# Designing a minibinder against a Chitinophagaceae thioredoxin family protein

A tryptophan on a loop, just ahead of a helix, was the landmark of the binding site on this thioredoxin family protein from Chitinophagaceae. The binder was a helical protein of 63 residues. All structures and binding effects here were computed, and none was tested by experiment.

Target sequence: MSRTITRSHLQKEVITSGHLSLVHFRTDWSGACHIIAPVYEDLSNSYKGKVDFFSIDVEQETGIGTELGVPEIPTILFFRDGEVVDRVVGLISRTILVTRIEHALTATNKNTF

Starting binder, the first lead: SSELIRRLRVIYEYLSRELGYSVDEAFAVIRYILEALGYKDKEEIKEIYPELAAEIAEMFFNQ

Folding the sequences together gives this model.
Amino acid sequence: MSRTITRSHLQKEVITSGHLSLVHFRTDWSGACHIIAPVYEDLSNSYKGKVDFFSIDVEQETGIGTELGVPEIPTILFFRDGEVVDRVVGLISRTILVTRIEHALTATNKNTF
Amino acid sequence: SSELIRRLRVIYEYLSRELGYSVDEAFAVIRYILEALGYKDKEEIKEIYPELAAEIAEMFFNQ
């Protein structure tokens, strides 16, 4: 279950978190966002307790895409320890998204082989 | 599902394959068509978008 958050919530909960957090930049008017949404929500359930899943409505949070270097919608930013550690731009498959999540989880746990 | 979704998918395929529109360019045209057909603003159109997107996702991912 992803949560829709605001700019202030991003600062408060995502940037200060020690967990891997994904933030999906989206609008209700993007067909591509609607295509990826079922995959994003399904993965939020699959990674419950390991990865936090969020969404930001870029029409309501004016300017946040520019501030974070998000060139187009959909974009998923990966946050760890207050920094962007990956960005996935555009429409991607479930398999690619899972691969990027697992890579980020491996990088978060430096002692994991 | 609905006859409307099936017709919109046909329109999407034309815009995409024949005219080269991106997904979101095609959805913008489709929004205009829905508005011209008398659909009320955001809530009615938003209910259509997920269903149309599901049809299109099948074309993208499952071929």
């Amino acid at each position: 279950m992803s949560r829709t958050i605001t700019r202030s919530h991003l600062q408060k909960e995502v940037i200060t978190s020690g967990h891997l957090s994904l933030v999906h930049f989206r609008t209700d008017w993007s067909g591509a966002c609607h295509i990826i949404a079922p995959v994003y929500e399904d993965l939020s359930n699959s990674y419950k307790g390991k990865v936090d899943f969020f969404s930001i409505d870029v029409e309501q949070e004016t300017g946040i895409g520019t501030e974070l270097g998000v060139p187009e919608i959909p974009t998923i930013l990966f946050f760890r320890d207050g920094e962007v550690v990956d960005r996935v731009v555009g429409l991607i498959s479930r398999t690619i998204l899972v691969t990027r999540i697992e890579h980020a989880l491996t990088a978060t746990n430096k002692n994991t082989f | 599902s609905s006859e409307l979704i099936r017709r919109l998918r046909v329109i999407y395929e034309y815009l995409s394959r024949e005219l080269g529109y991106s997904v979101d360019e095609a959805f913008a045209v489709i929004r205009y068509i829905l508005e011209a057909l008398g659909y009320k603003d955001k809530e009615e159109i938003k209910e259509i978008y997920p269903e149309l997107a599901a049809e299109i996702a099948e074309m993208f991912f499952n071929q």

The target's site comprised loop residues Asp28, Trp29 and Ser30, helical residues Gly31, Ala32, His34 and Ile35, and further loop residues Ile73, Leu91, Ile92 and Ser93. The binder faced it with helices 2 and 3. Every replacement below was made in the binder.

## Round 1

Replacing lysine 46 with leucine and proline 50 with leucine left predicted affinity about the same, and the current lead stayed. In helix 3, Leu46 still lay against the target's Asp28 and Trp29 but lost the salt bridge to Asp28. The binder's Lys42 formed one instead, which may have compensated. Leu50 only grazed the target's His34, where proline had packed.

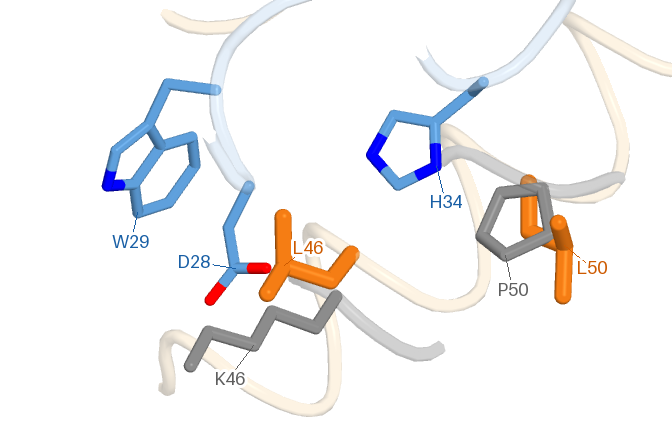
Lysine 46 to leucine and proline 50 to leucine by target Asp28, Trp29 and His34, with old side chains gray, new ones orange and target residues blue. Throughout, dashed lines are the polar contacts of just the one model drawn; the description keeps to bonds found in a majority of the models.

## Round 2

Changing phenylalanine 60 to valine and phenylalanine 61 to leucine was predicted to strengthen binding, and this design became the current lead. At the end of helix 3, position 60 switched from the target's Leu91 to Ile35. Leu61 kept Ile35 and Leu91 but gave up Ile92 and Ser93. Smaller aliphatic side chains may have fitted this greasy patch better than aromatic rings.

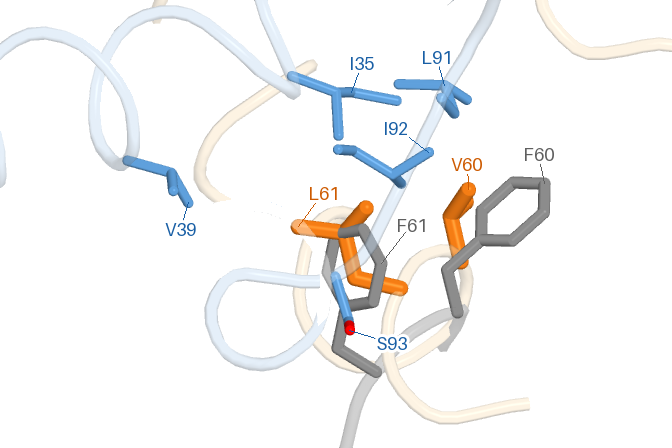
Phenylalanine 60 to valine and phenylalanine 61 to leucine, with target Ile35, Val39, Leu91, Ile92 and Ser93.

## Round 3

With phenylalanine 27 to serine and lysine 46 to leucine, predicted affinity was far lower, and the pair was dropped. No reliable binding arrangement emerged. Leu46 had been tolerated in round 1, so suspicion fell on Ser27 in helix 2. Phe27 had covered the target's Gly31, whose exposed backbone a small polar residue would probably leave bare.

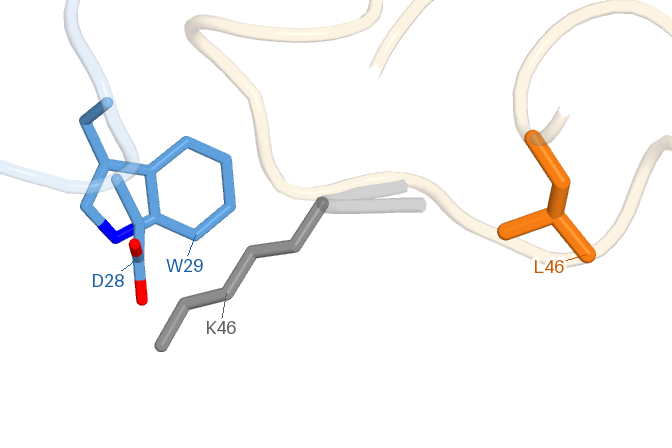
Lysine 46 to leucine, laid onto the earlier design's pose, with target Asp28 and Trp29.

## Round 4

Tyrosine 49 to methionine with leucine 61 to isoleucine gave a design expected to be a much weaker binder, and it was set aside. Tyr49, in helix 3, had spanned the target's Trp29 and His34, whereas methionine reached only Trp29. Ile61 lost the target's Leu91, and the binder's Val23 lost a contact with Ile35. The thinner hydrophobic packing plausibly explained the decline.

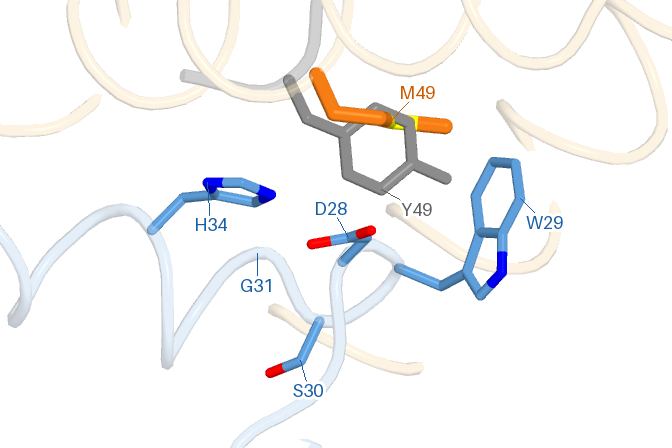
Tyrosine 49 to methionine, with target Asp28, Trp29, Ser30, Gly31 and His34.

## Round 5

Predicted affinity was lower for tyrosine 49 to tryptophan with leucine 61 to isoleucine, so the current lead stood. Trp49 retained the target's Trp29 and His34 and hydrogen-bonded to the Trp29 backbone. Ile61 touched the target's Ile35 and Ser93 but again missed Leu91. This variant differed from round 4 only at position 49 and fared less badly, suggesting that a large ring suited that spot better than a flexible chain.

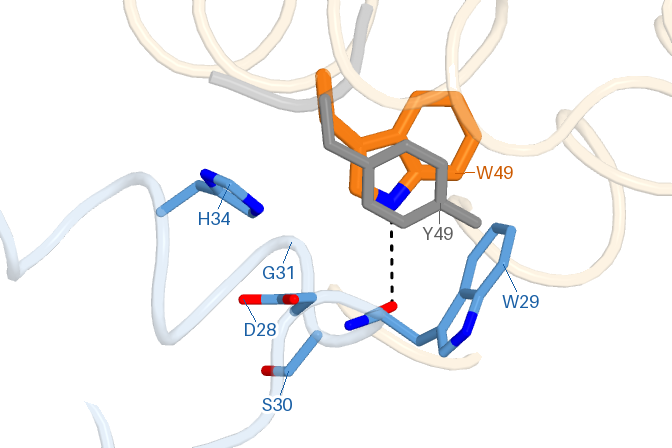
Tyrosine 49 to tryptophan, with target Asp28, Trp29, Ser30, Gly31 and His34.

## Round 6

Phenylalanine 27 to tyrosine and tyrosine 49 to histidine were together predicted to weaken binding greatly, and neither was kept. The complex could not be modeled with confidence. Tyr27 may have buried a hydroxyl near the target's Gly31, or the smaller, more polar His49 may have covered Trp29 and His34 poorly.

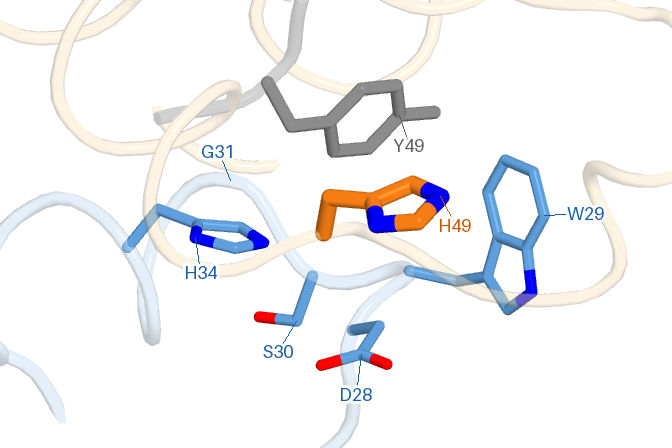
Tyrosine 49 to histidine, laid onto the earlier design's pose, with target Asp28, Trp29, Ser30, Gly31 and His34.

## Round 7

The variant carrying valine 23 to leucine and alanine 53 to glutamate had far lower predicted affinity and was discarded. Its placement was uncertain. In the current lead, Val23 of helix 2 fitted against the target's Gly31, Ala32 and Ile35, and Ala53 of helix 3 against His34 and Ile35. Extra bulk at either position, or a buried charge at 53, could have forced the surfaces apart.

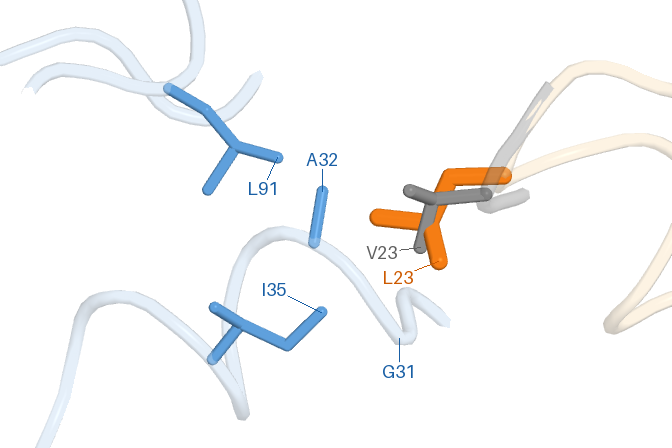
Valine 23 to leucine, laid onto the earlier design's pose, with target Gly31, Ala32, Ile35 and Leu91.

## Round 8

Arginine 31 to valine plus lysine 46 to asparagine was expected to make a far weaker binder and went no further. No dependable pose was found. Both original side chains, from helices 2 and 3 respectively, had rested on the target's Trp29. The shorter replacements may have left its ring uncovered, and asparagine could not keep the salt bridge to Asp28.

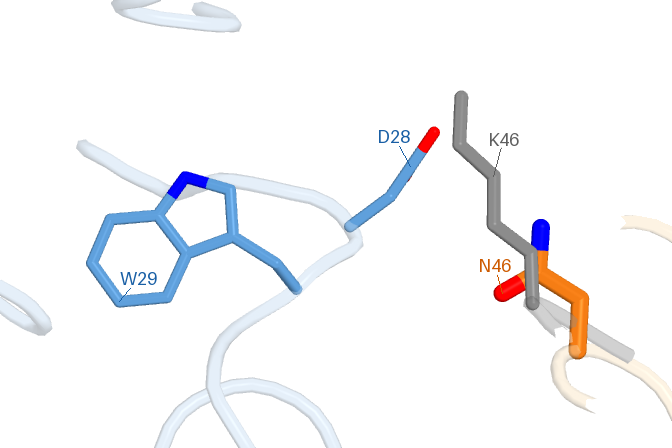
Lysine 46 to asparagine, with target Asp28 and Trp29.

## Round 9

Predicted affinity was much lower after aspartate 24 to leucine and isoleucine 56 to threonine, and the current lead remained. The binding geometry was unresolved. Asp24, in helix 2, had hydrogen-bonded to the target's Ser30 and the backbone of Gly31 and Ala32. A carboxylate suits the free amide groups at the start of a helix, which leucine cannot satisfy. Thr56 also put a polar group where isoleucine had met the target's Ile35, so either replacement could have contributed.

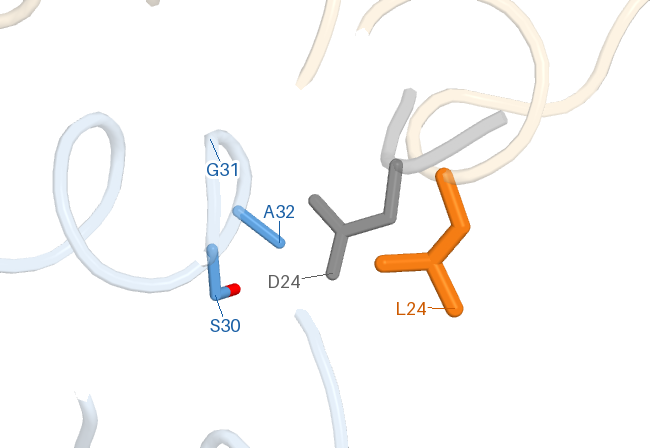
Aspartate 24 to leucine, laid onto the earlier design's pose, with target Ser30, Gly31 and Ala32.

## Round 10

Lysine 42 to arginine and isoleucine 56 to valine, both in helix 3, left predicted affinity essentially unchanged and were not adopted. Arg42 leaned on the target's Trp29 as lysine had. Val56 scarcely reached the target's Ile35, and the binder's Val23 lost contact with it, apparently at little net cost.

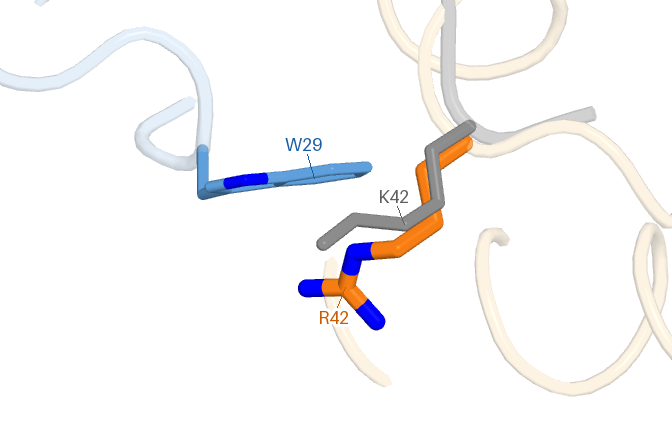
Lysine 42 to arginine, with target Trp29.

## Round 11

Combining lysine 46 to isoleucine with tyrosine 49 to lysine was predicted to weaken binding sharply, and both were abandoned. The variant had no trustworthy docked structure. Lys49 may have been a poor substitute for a ring against the target's Trp29 and His34, while Ile46 removed a salt bridge to Asp28 and branched close to the backbone.

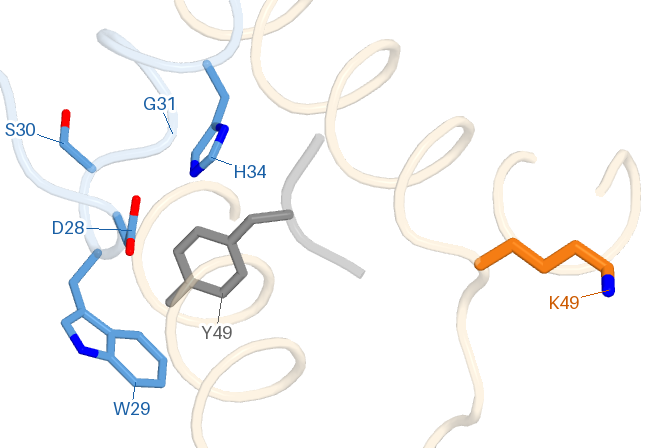
Tyrosine 49 to lysine, laid onto the earlier design's pose, with target Asp28, Trp29, Ser30, Gly31 and His34.

## Round 12

With lysine 46 to leucine and tyrosine 49 to phenylalanine, predicted affinity was higher, and the variant became the current lead. Leu46 kept the target's Asp28 and Trp29, without the salt bridge, and Phe49 kept Trp29 and His34. No new contact explained the gain. A more hydrophobic surface around Trp29 may have been cheaper to bury, though neither replacement was tested alone.

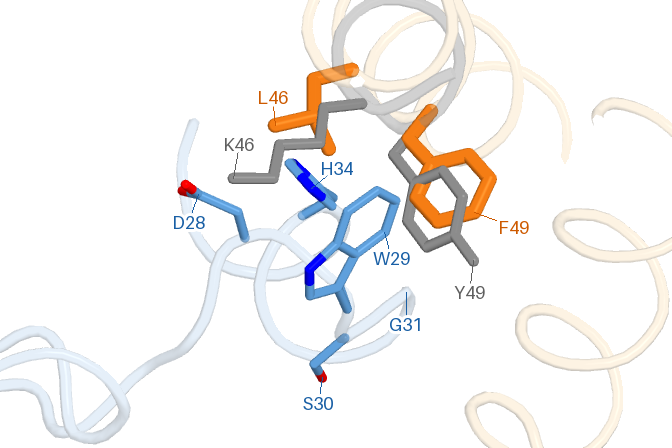
Lysine 46 to leucine and tyrosine 49 to phenylalanine, with target Asp28, Trp29, Ser30, Gly31 and His34.

## Round 13

Alanine 53 to valine with alanine 57 to leucine was expected to give a much weaker binder, and both alanines stayed. The modeled arrangement was unreliable. Along helix 3, Ala53 had nestled against the target's His34 and Ile35, while Ala57 had just brushed Ile35. Larger side chains may have crowded this closely apposed stretch.

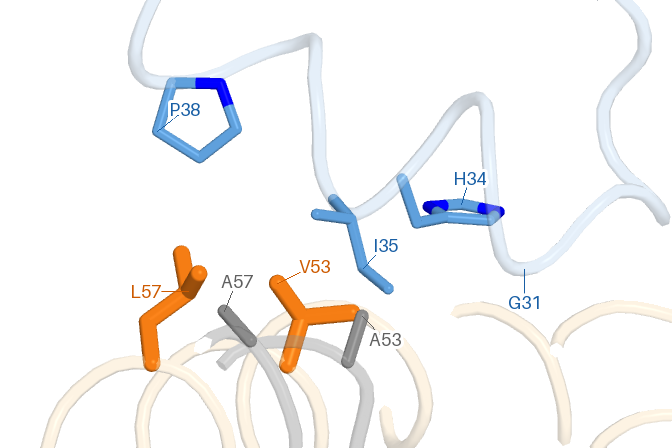
Alanine 53 to valine and alanine 57 to leucine, with target Gly31, His34, Ile35 and Pro38.

## Round 14

Valine 23 to alanine and leucine 46 to isoleucine led to far lower predicted affinity and were not retained. No convincing complex emerged. Ala23 may have left a gap over the target's Gly31, Ala32 and Ile35. Alternatively, isoleucine's branching may have fitted poorly by Asp28 and Trp29, a possibility shared with round 11.

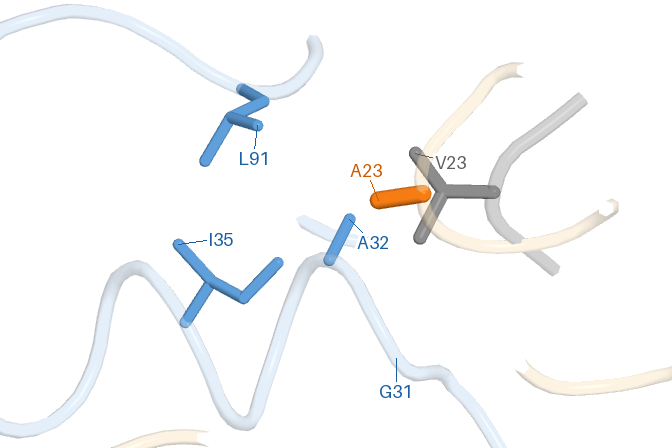
Valine 23 to alanine, with target Gly31, Ala32, Ile35 and Leu91.

## Round 15

Tyrosine 21 to leucine and proline 50 to serine were predicted to strengthen binding, making this the current lead. Position 21, in a loop, had no persistent target contact before or after. Ser50 hydrogen-bonded to the target's His34, where proline had only packed. The binder's Leu46 also gained His34, and Leu61 gained Ile92. The hydrogen bond and a helix freed of proline were plausible causes, but an indirect effect of Leu21 remained possible.

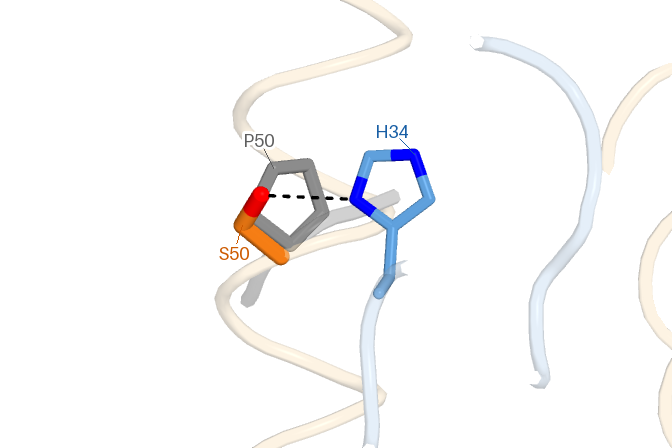
Proline 50 to serine, with target His34.

## Round 16

For arginine 31 to phenylalanine with alanine 53 to serine, predicted affinity was far lower, and the current lead was kept. Phe31 still met the target's Trp29, and Ser53 kept His34 and Ile35 while adding a hydrogen bond to the His34 backbone. However, the binder's Lys42, Ile45 and Leu46 lost contact with the target's Asp28, Trp29 and His34, respectively. Helix 3 may have shifted at a cost that outweighed the new bond.

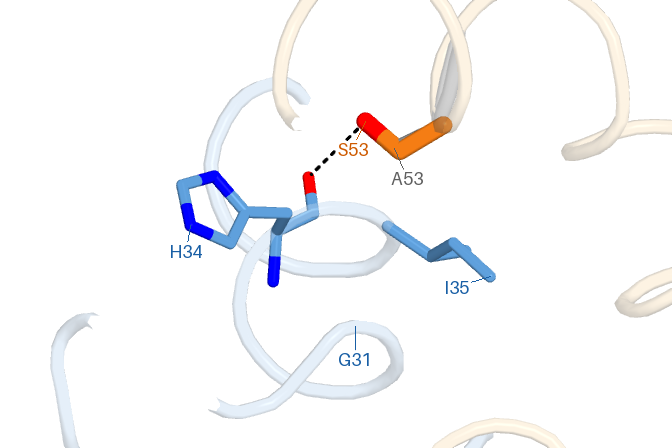
Alanine 53 to serine, with target Gly31, His34 and Ile35.

## The final design

The best design came from round 15 and carried Leu21, Leu46, Phe49, Ser50, Val60 and Leu61. It was expected to be a far stronger binder than the start, and its interface was modeled with confidence.

Final binder: SSELIRRLRVIYEYLSRELGLSVDEAFAVIRYILEALGYKDKEEILEIFSELAAEIAEMVLNQ

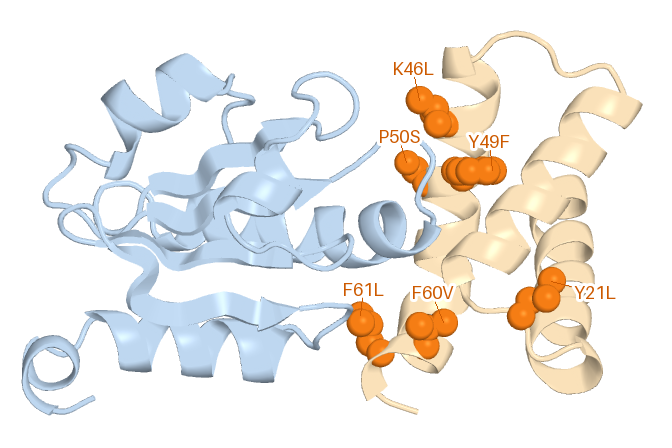
The whole final complex, with the target pale blue, the binder pale orange and side chains that differ from the start as orange spheres.

## What this target wants from a binder

The predictions favored enclosing the target's Trp29 with the binder's hydrophobic Ile45, Leu46 and Phe49 and the long chains of Arg31 and Lys42, the latter also pairing with the target's Asp28. At the start of the target's helix, they favored the binder's Asp24 for hydrogen bonds, with Val23 and Phe27 covering Gly31. The target's His34 was best served by a nonpolar ring at binder position 49 and a small hydrogen-bonding serine at 50. Around the target's Ile35 and Leu91, the preference was for a tiny Ala53 and aliphatic side chains at 56, 60 and 61.

Because replacements came in pairs, the cautions are tentative. The predictions disfavored enlarging binder positions 53 and 57, resizing Val23, removing the Asp24 carboxylate or replacing Arg31. They also disfavored polar groups at 27, nonaromatic or strongly polar residues at 49, and isoleucine in place of leucine at 46 or 61.